A glycine in a loop just past the end of a helix, with no side chain to cover its backbone, is the most distinctive residue of this site. The target is the bacterial large ribosomal subunit protein uL18, and the binder is a nanobody.

Target sequence: MSSKTLSSRKRVHRRIRKKISGTATRPRLSVYRSNKSIYAQLINDETATTLVAACLKEVEVSGSKIDQARAVGRALATKAMEAGITTVVFDRSGYIYHGRVKALAEGARGERKEDGTNELLQF

Starting nanobody: QLQLVESGGGLVQAGGSLRLSCTASGSSFNMGWFRQGPGKEREFVAVINLDTDLTYYVDSVKGRFTISRDNAKNTLYLQMNSLKSEDTAVYYCAAIEIPGGAIERYWGKGTRVTVSS

Structure prediction before any mutation:
């Protein structure tokens, strides 16, 4: 990673974090992406704790990096829903909402239901 | 100290119905049902969110099982309809806390449900 690219993403993320904070009942969905990996966490910022997390190693999905990111998002959301966490605040973490980041978010939402809500996490 | 007491298990014919209950001695937590079938690991069945009453079900029970609670009695219910042999399991009530740190799950002793063909 170039220092310019990392510095720019960190600056954008700091601006996002001024507006977005997670709680126990509405945790922050934070994304990290590298060239070879993607993972996500649900964070309670009031206690500085991670409630759930999911990464590529936990999913057995062959396919594109997009398919893998979607699977990671779905795995995160399933863990959250099983604990009764249904609503989150999405933090794109200074990444552009595109590609694998978008796919992860779509996976975390699941299928769109007829009533306009998501199958999984609401955000 | 949190105590979870399940009841309502038993023997029922396929296609039949059964209602499980779980009384909790505490409050301020999400509640759910898990089950462990013969030779299987404990698996998630259903949960209800403390604040919103939103529910979530494993796909295999959607449309057949309904989770609900009575906050005044601090009691959780699982209405199980159209029961199948694969629903045979020990059903565990779970209290799910999200305290200042991590998600914690507390279990009852379980109630056995047997679905005969």
């Amino acid at each position: 990673m170039s220092s310019k690219t990392l510095s720019s993403r960190k600056r954008v993320h700091r601006r996002i974090r001024k507006k977005i904070s997670g709680t126990a009942t509405r945790p922050r969905l934070s994304v990290y992406r590298s060239n070879k990996s993607i993972y996500a966490q649900l964070i309670n910022d009031e206690t500085a704790t991670t409630l759930v997390a999911a990464c590529l190693k936990e999913v057995e999905v062959s396919g594109s990096k997009i398919d893998q990111a979607r699977a990671v998002g779905r795995a995160l959301a399933t863990k959250a829903m099983e604990a009764g966490i249904t609503t989150v605040v999405f933090d794109r973490s200074g990444y552009i909402y595109h590609g694998r980041v978008k796919a992860l978010a779509e996976g975390a939402r699941g299928e769109r239901k007829e009533d306009g809500t998501n199958e999984l996490l609401q955000f | 100290q949190l105590q979870l007491v399940e009841s309502g298990g038993g023997l029922v014919q396929a296609g039949g119905s059964l209602r499980l209950s779980c009384t909790a001695s505490g409050s301020s937590f999400n509640m759910g049902w898990f089950r462990q079938g013969p030779g299987k690991e404990r698996e998630f069945v259903a949960v209800i969110n403390l604040d919103t009453d939103l529910t979530y079900y494993v796909d295999s029970v959607k449309g057949r099982f309904t989770i609900s609670r009575d906050n005044a009695k601090n009691t959780l219910y699982l209405q199980m309809n159209s029961l199948k042999s694969e629903d045979t399991a020990v059903y565990y009530c779970a209290a799910i806390e999200i305290p200042g740190g991590a998600i914690e799950r507390y279990w009852g002793k379980g109630t056995r449900v047997t679905v005969s063909s």

All structures and binding outcomes here are computer predictions, not measurements. Numbering runs sequentially along each chain, not by an antibody scheme. Each nanobody mutant is compared with the parent sequence, the best design so far, which changes only when a mutant improves on it.

## Mutant 1

Val47 to His and Ile96 to Leu replace side chains resting on target Gly84 and Ala83, respectively. Where does this mutant land relative to the parent sequence?

Result: Far below it in predicted binding. No reliable complex emerges, so contacts cannot show which substitution is responsible.

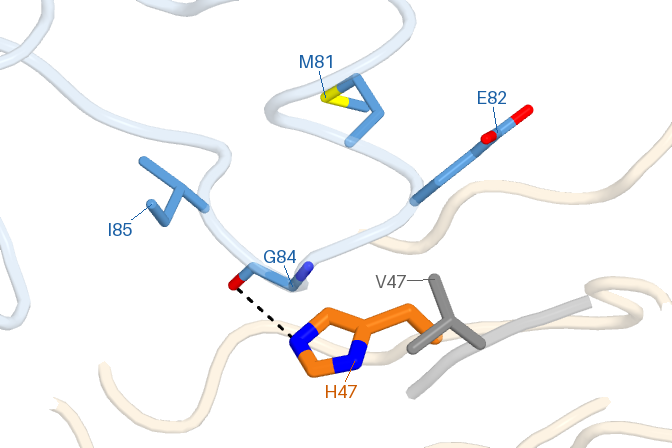
Val47 to His near target Glu82 and Gly84, with the old side chain gray, the new one orange and target residues blue. The close-ups each come from a single predicted structure, whose polar contacts are dashed; the text counts only contacts that most of the models share.

## Mutant 2

Thr52 to Asn changes a residue that only grazes target Thr86. Would you expect a stronger or weaker binder?

Result: Stronger, by prediction, and Asn52 joins the parent sequence. It hydrogen-bonds to target Thr86, perhaps because its longer side chain reaches that partner more comfortably.

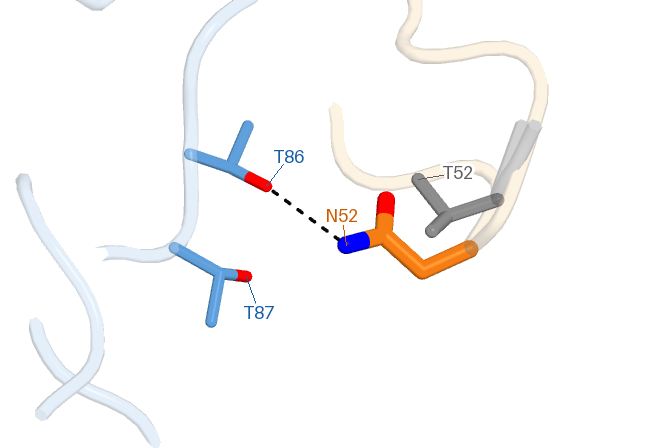
Thr52 to Asn beside target Thr86 and Thr87.

## Mutant 3

Val47 to Tyr puts an aromatic ring where valine meets target Gly84. Does predicted binding match, exceed or fall short of the parent's?

Result: It falls far short, with no convincing docked arrangement. The target backbone probably lies too close to leave room for a ring.

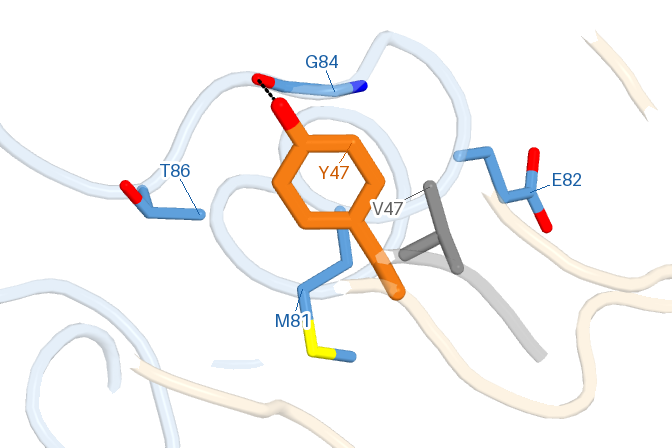
Val47 to Tyr near target Met81, Glu82 and Gly84.

## Mutant 4

Asp53 to Gly comes with Leu54 to Ile. The aspartate has no lasting target contact, while the leucine lies against target Thr86 and Gln122. Where does the pair land?

Result: Above the parent in predicted binding, and both substitutions carry forward. Ile54 keeps only the Thr86 contact, and Gly53 has no steady partner. A branch nearer the backbone may fit better, or glycine may relax the binder's loop; neither effect is isolated.

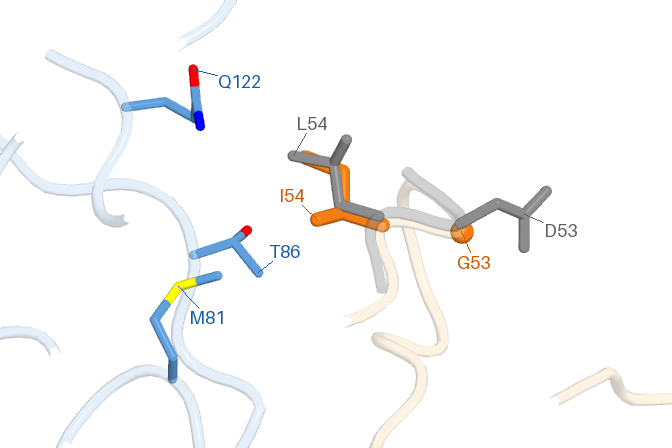
Leu54 to Ile and Asp53 to Gly, with target Thr86 and Gln122.

## Mutant 5

Asp51 to Glu lengthens an acidic side chain that brushes target Thr25. Is the modelled binding stronger or weaker?

Result: Neither; the prediction is comparable, and Asp51 stays. Glutamate makes the same faint contact, suggesting that extra length matters little at this edge.

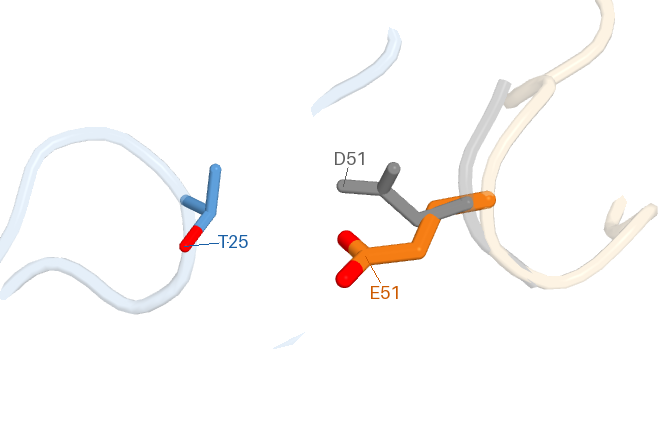
Asp51 to Glu beside target Thr25.

## Mutant 6

Ile96 to Phe enlarges a contact with target Ala83, and Gly101 to Ile alters a residue whose backbone hydrogen-bonds to target Thr49. Does the mutant retain, exceed or fall short of the parent's predicted binding?

Result: It falls far short. Phe96 touches target Ala83 and Gly84, while Ile101 meets Thr49 without the hydrogen bond. Binder Gly100 gains a backbone bond to target Thr47, but binder Asn49 loses its bond to Gly84. Bulk at either position may displace the binder.

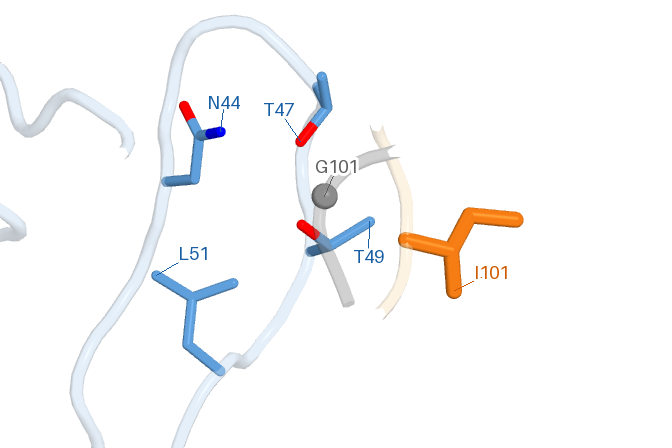
Gly101 to Ile near target Asn44, Thr47 and Thr49.

## Mutant 7

Tyr56 to Arg replaces a ring lying across target Met81, Glu82 and Leu120. Where does this mutant stand against the parent sequence?

Result: Far below it, as computed. Arg56 still touches Met81 and hydrogen-bonds to the Leu120 backbone, but the packing against Glu82 and Leu120 is gone. A flexible, charged chain seems a poor replacement for a broad ring on this largely nonpolar patch.

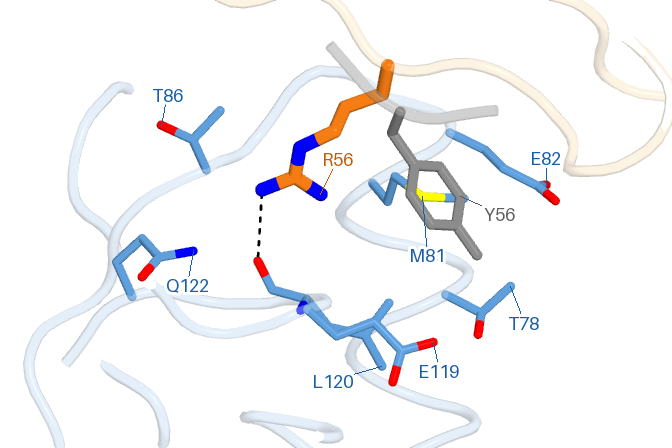
Tyr56 to Arg among target Met81, Glu82 and Leu120.

## Mutant 8

Asn49 to Tyr removes an amide that hydrogen-bonds to the target's Gly84 backbone and leans on Thr86. Would you predict stronger or weaker binding?

Result: Much weaker in the prediction, which finds no dependable binding position. Tyrosine is probably too large to reproduce the short amide's bond.

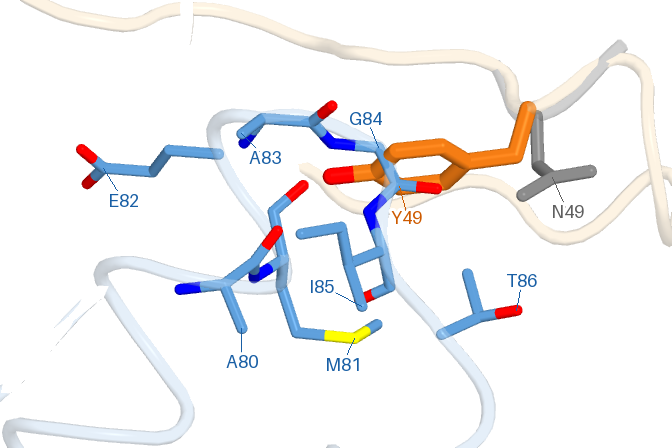
Asn49 to Tyr, overlaid on the parent's pose near target Gly84 and Thr86.

## Mutant 9

Asn52 to Thr reverts the residue bonded to target Thr86, and Gly101 to His adds a ring where the backbone bonds to target Thr49. Is predicted binding retained, raised or lowered?

Result: Lowered. Thr52 also hydrogen-bonds to Thr86 here, so that bond alone cannot explain asparagine's earlier advantage. His101 only skims target Thr47 and Thr49, which bond to the binder's Gly100 backbone instead. Either substitution could contribute to the loss.

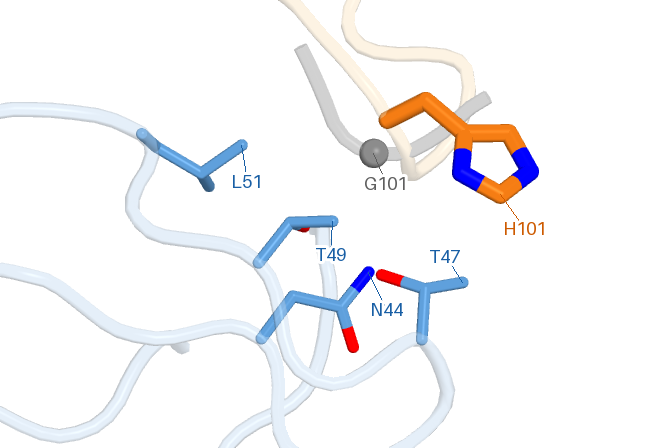
Gly101 to His beside target Thr47 and Thr49.

## Mutant 10

Ile54 to His changes a contact with target Thr86, and Arg105 to Asn shortens a residue that grazes target Glu82 and Ala83. Where does this mutant land?

Result: Far below the parent in predicted binding. His54 still meets Thr86, Asn105 has no stable contact, and binder Asn30 loses its bond to target Gly84. That suggests a shifted fit, though the cause is not isolated.

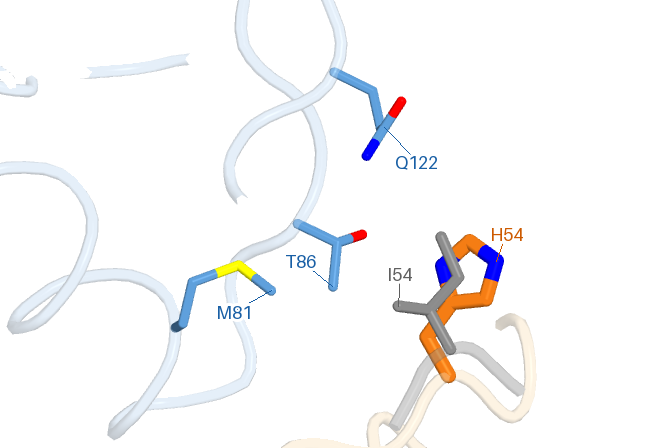
Ile54 to His near target Met81, Thr86 and Gln122.

## Mutant 11

Asn49 to Gln lengthens the amide side chain that bonds to the target's Gly84 backbone and touches Thr86. Should binding be stronger or weaker?

Result: Much weaker, as modelled. Gln49 hydrogen-bonds to both Gly84 and Thr86, but binder Asn30 loses its hold on Gly84 and binder Asn52 its bond to Thr86. The extra carbon apparently makes room for itself at its neighbours' expense.

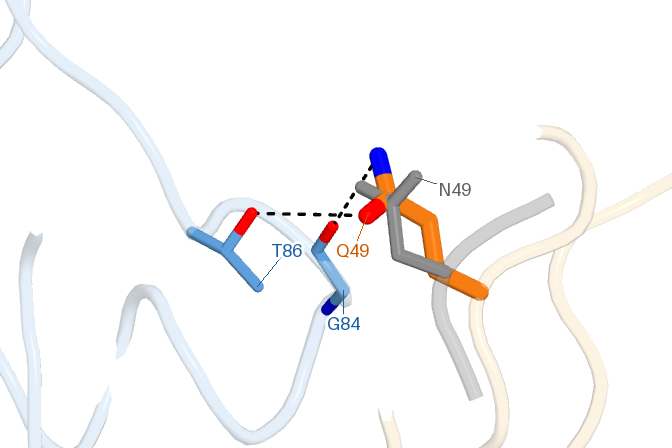
Asn49 to Gln beside target Gly84 and Thr86.

## Mutant 12

Val47 to Ala trims a side chain on target Gly84, while Asn49 to Gln extends the one contacting Gly84 and Thr86. Does the pair match, exceed or fall short of the parent's predicted binding?

Result: It falls far short, and no trustworthy complex forms. Shrinking one residue evidently does not compensate for lengthening the other.

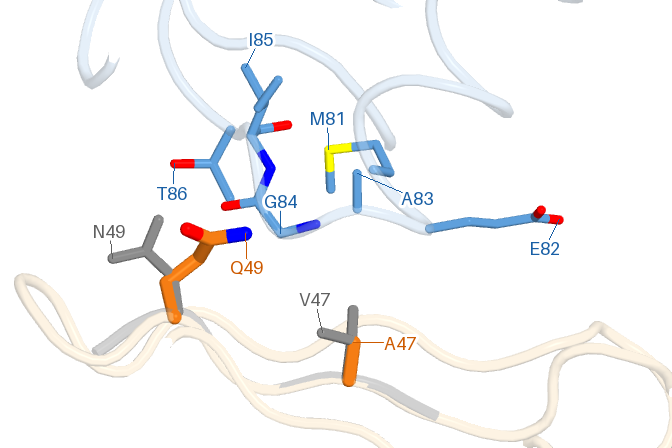
Asn49 to Gln and Val47 to Ala, overlaid on the parent's pose near target Gly84 and Thr86.

## Mutant 13

Ile54 to Val shortens the side chain on target Thr86, and Arg105 to Tyr replaces one lightly touching target Glu82 and Ala83. Where does this mutant sit relative to the parent sequence?

Result: Above it in predicted binding, and both substitutions carry forward. Each keeps its predecessor's contacts. Elsewhere, binder Phe29 takes over target Ala24 from binder Ile98, which also leaves target Leu51. These contacts do not clearly explain the gain.

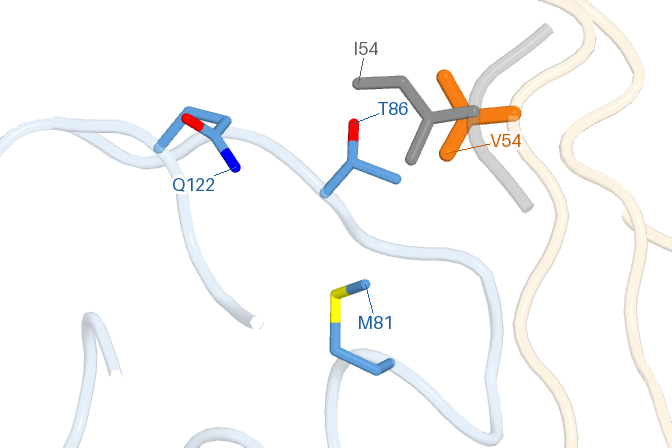
Ile54 to Val near target Met81, Thr86 and Gln122.

## Mutant 14

Tyr56 to Glu replaces the ring on target Met81, Glu82 and Leu120, and Ile103 to Pro changes the residue against target Leu51. Would you expect a stronger or weaker binder?

Result: A much weaker one, by prediction, without a credible bound structure. Glutamate may repel target Glu82, and proline may distort the binder's loop.

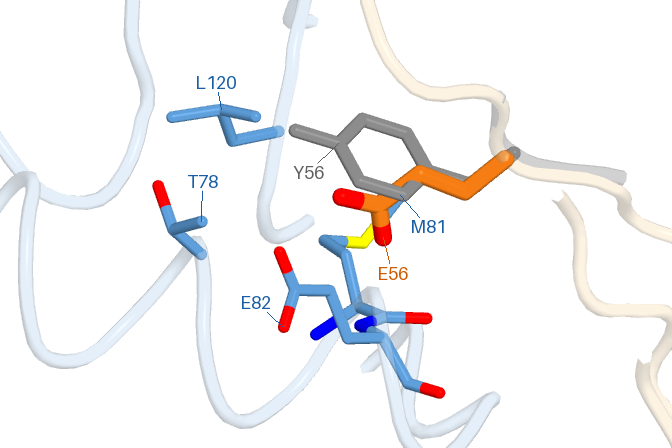
Tyr56 to Glu, overlaid on the parent's pose near target Met81, Glu82 and Leu120.

## Mutant 15

Ile96 to Leu reshapes the contact with target Ala83. Gly101 to Asn alters a residue whose backbone now bonds to target Asn44 and Thr49. Does predicted binding hold, rise or fall?

Result: It falls sharply. Leu96 keeps its contact, but Asn101 loses those bonds and merely brushes target Thr49 and Thr50. A side chain here may block close backbone approach, although leucine could share the blame.

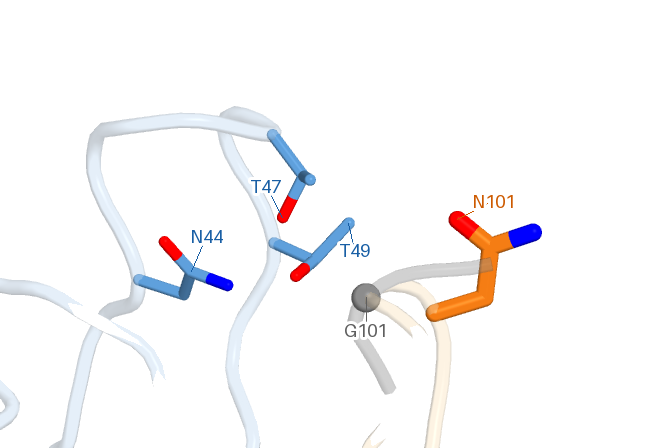
Gly101 to Asn near target Asn44, Thr47 and Thr49.

## Mutant 16

Val47 to Leu adds a carbon to a side chain now nestled against target Glu82 and Gly84. Where does the mutant land?

Result: Far below the parent, as computed. Leu47 keeps only the Gly84 contact, and binder Asn30 loses its bond to target Ala83. Even a modest nonpolar enlargement seems too much for this space.

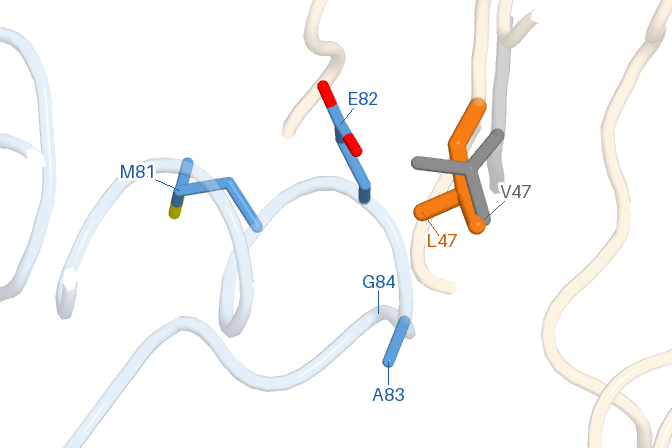
Val47 to Leu beside target Glu82, Ala83 and Gly84.

## Mutant 17

Ile103 to Leu alters the contact with target Leu51, and Tyr105 to Lys replaces a ring skimming target Glu82 and Ala83. Is the expected binding stronger or weaker?

Result: Weaker, as predicted. Leu103 reaches Ala83 as well as Leu51, while Lys105 finds no steady partner, even in the acidic Glu82. Losing the ring may matter, but the substitutions are not tested separately.

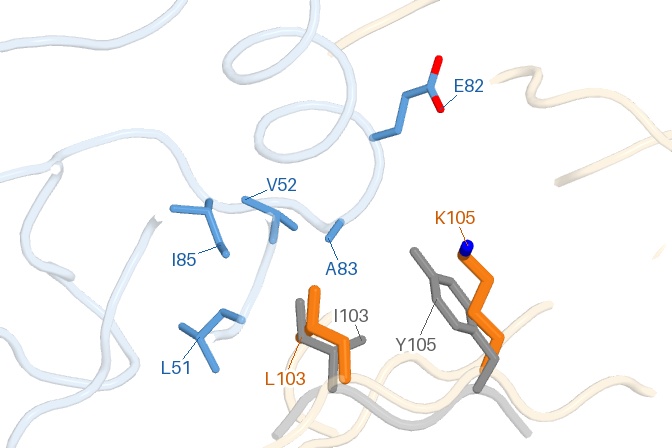
Ile103 to Leu and Tyr105 to Lys, with target Leu51, Glu82 and Ala83.

## Mutant 18

Asn30 to Val removes an amide bonded to the backbone of target Ala83 and Gly84, and Ile96 to Phe enlarges the residue on Ala83. Does the mutant retain, exceed or fall short of the parent's predicted binding?

Result: It falls far short. Val30 touches Gly84 without hydrogen bonding, Phe96 covers Ala83 and Gly84, and binder Val47 loses its contacts. Lost bonds and crowding are both plausible causes.

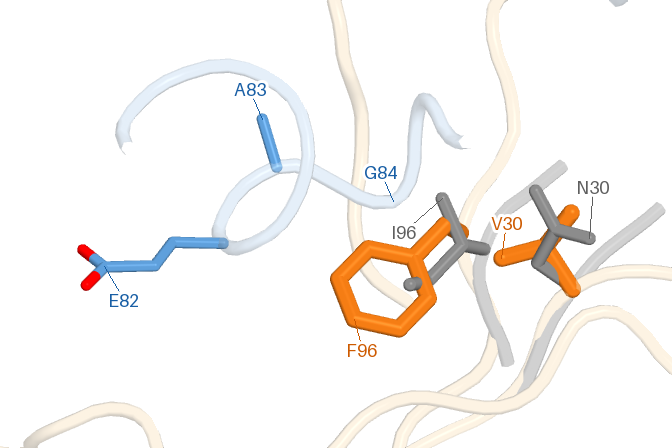
Asn30 to Val and Ile96 to Phe near target Ala83 and Gly84, with the parent overlaid on the mutant's pose.

## Mutant 19

Phe29 to Leu replaces a ring on target Ala24, Thr25 and Ile85, and Asn49 to His replaces an amide bonded to target Gly84. Where does this pair land?

Result: Far below the parent in predicted binding. Leu29 makes no lasting contact, His49 touches Gly84 without bonding, and binder Asn30 loses its bonds to the target backbone. Either substitution may unseat the binder.

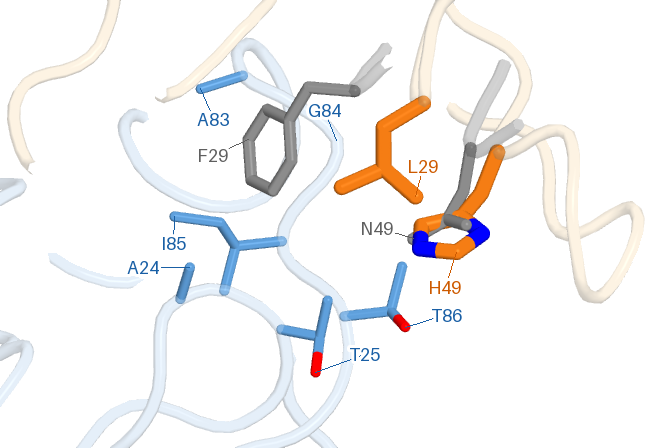
Asn49 to His and Phe29 to Leu, with target Ala24, Thr25, Gly84 and Ile85.

## The resulting design

The best design is mutant 13, predicted to bind far better than the starting nanobody. Relative to the start, it carries Thr52 to Asn, Asp53 to Gly, Leu54 to Val and Arg105 to Tyr.

Final nanobody: QLQLVESGGGLVQAGGSLRLSCTASGSSFNMGWFRQGPGKEREFVAVINLDNGVTYYVDSVKGRFTISRDNAKNTLYLQMNSLKSEDTAVYYCAAIEIPGGAIEYYWGKGTRVTVSS

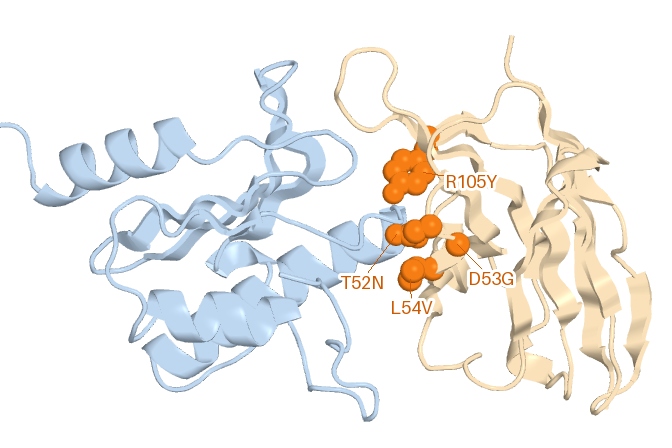
The final complex, with the target pale blue, the binder pale orange and side chains that differ from the start as orange spheres.

## What this target wants

The predictions favor a close fit around target Ala83 and Gly84. On the binder, that means short amides at Asn30 and Asn49 to bond with the exposed backbone, a compact Val47, and Ile96 alongside. They also favor aromatic Tyr56 across target Met81, Glu82 and Leu120. Binder Phe29 and Ile103 supply further nonpolar packing, and Gly101 brings its backbone up to target Asn44 and Thr49. The evidence is firmest for binder positions 47, 49 and 56, which are each tested alone.

The predicted gains come from around this core: binder Asn52 and a small branched residue at 54 beside target Thr86, accompanied by Gly53 and Tyr105 in the binder. The predictions argue against larger side chains at binder positions 47 and 49, a charge in place of the ring at 56 and, less certainly, any side chain at 101.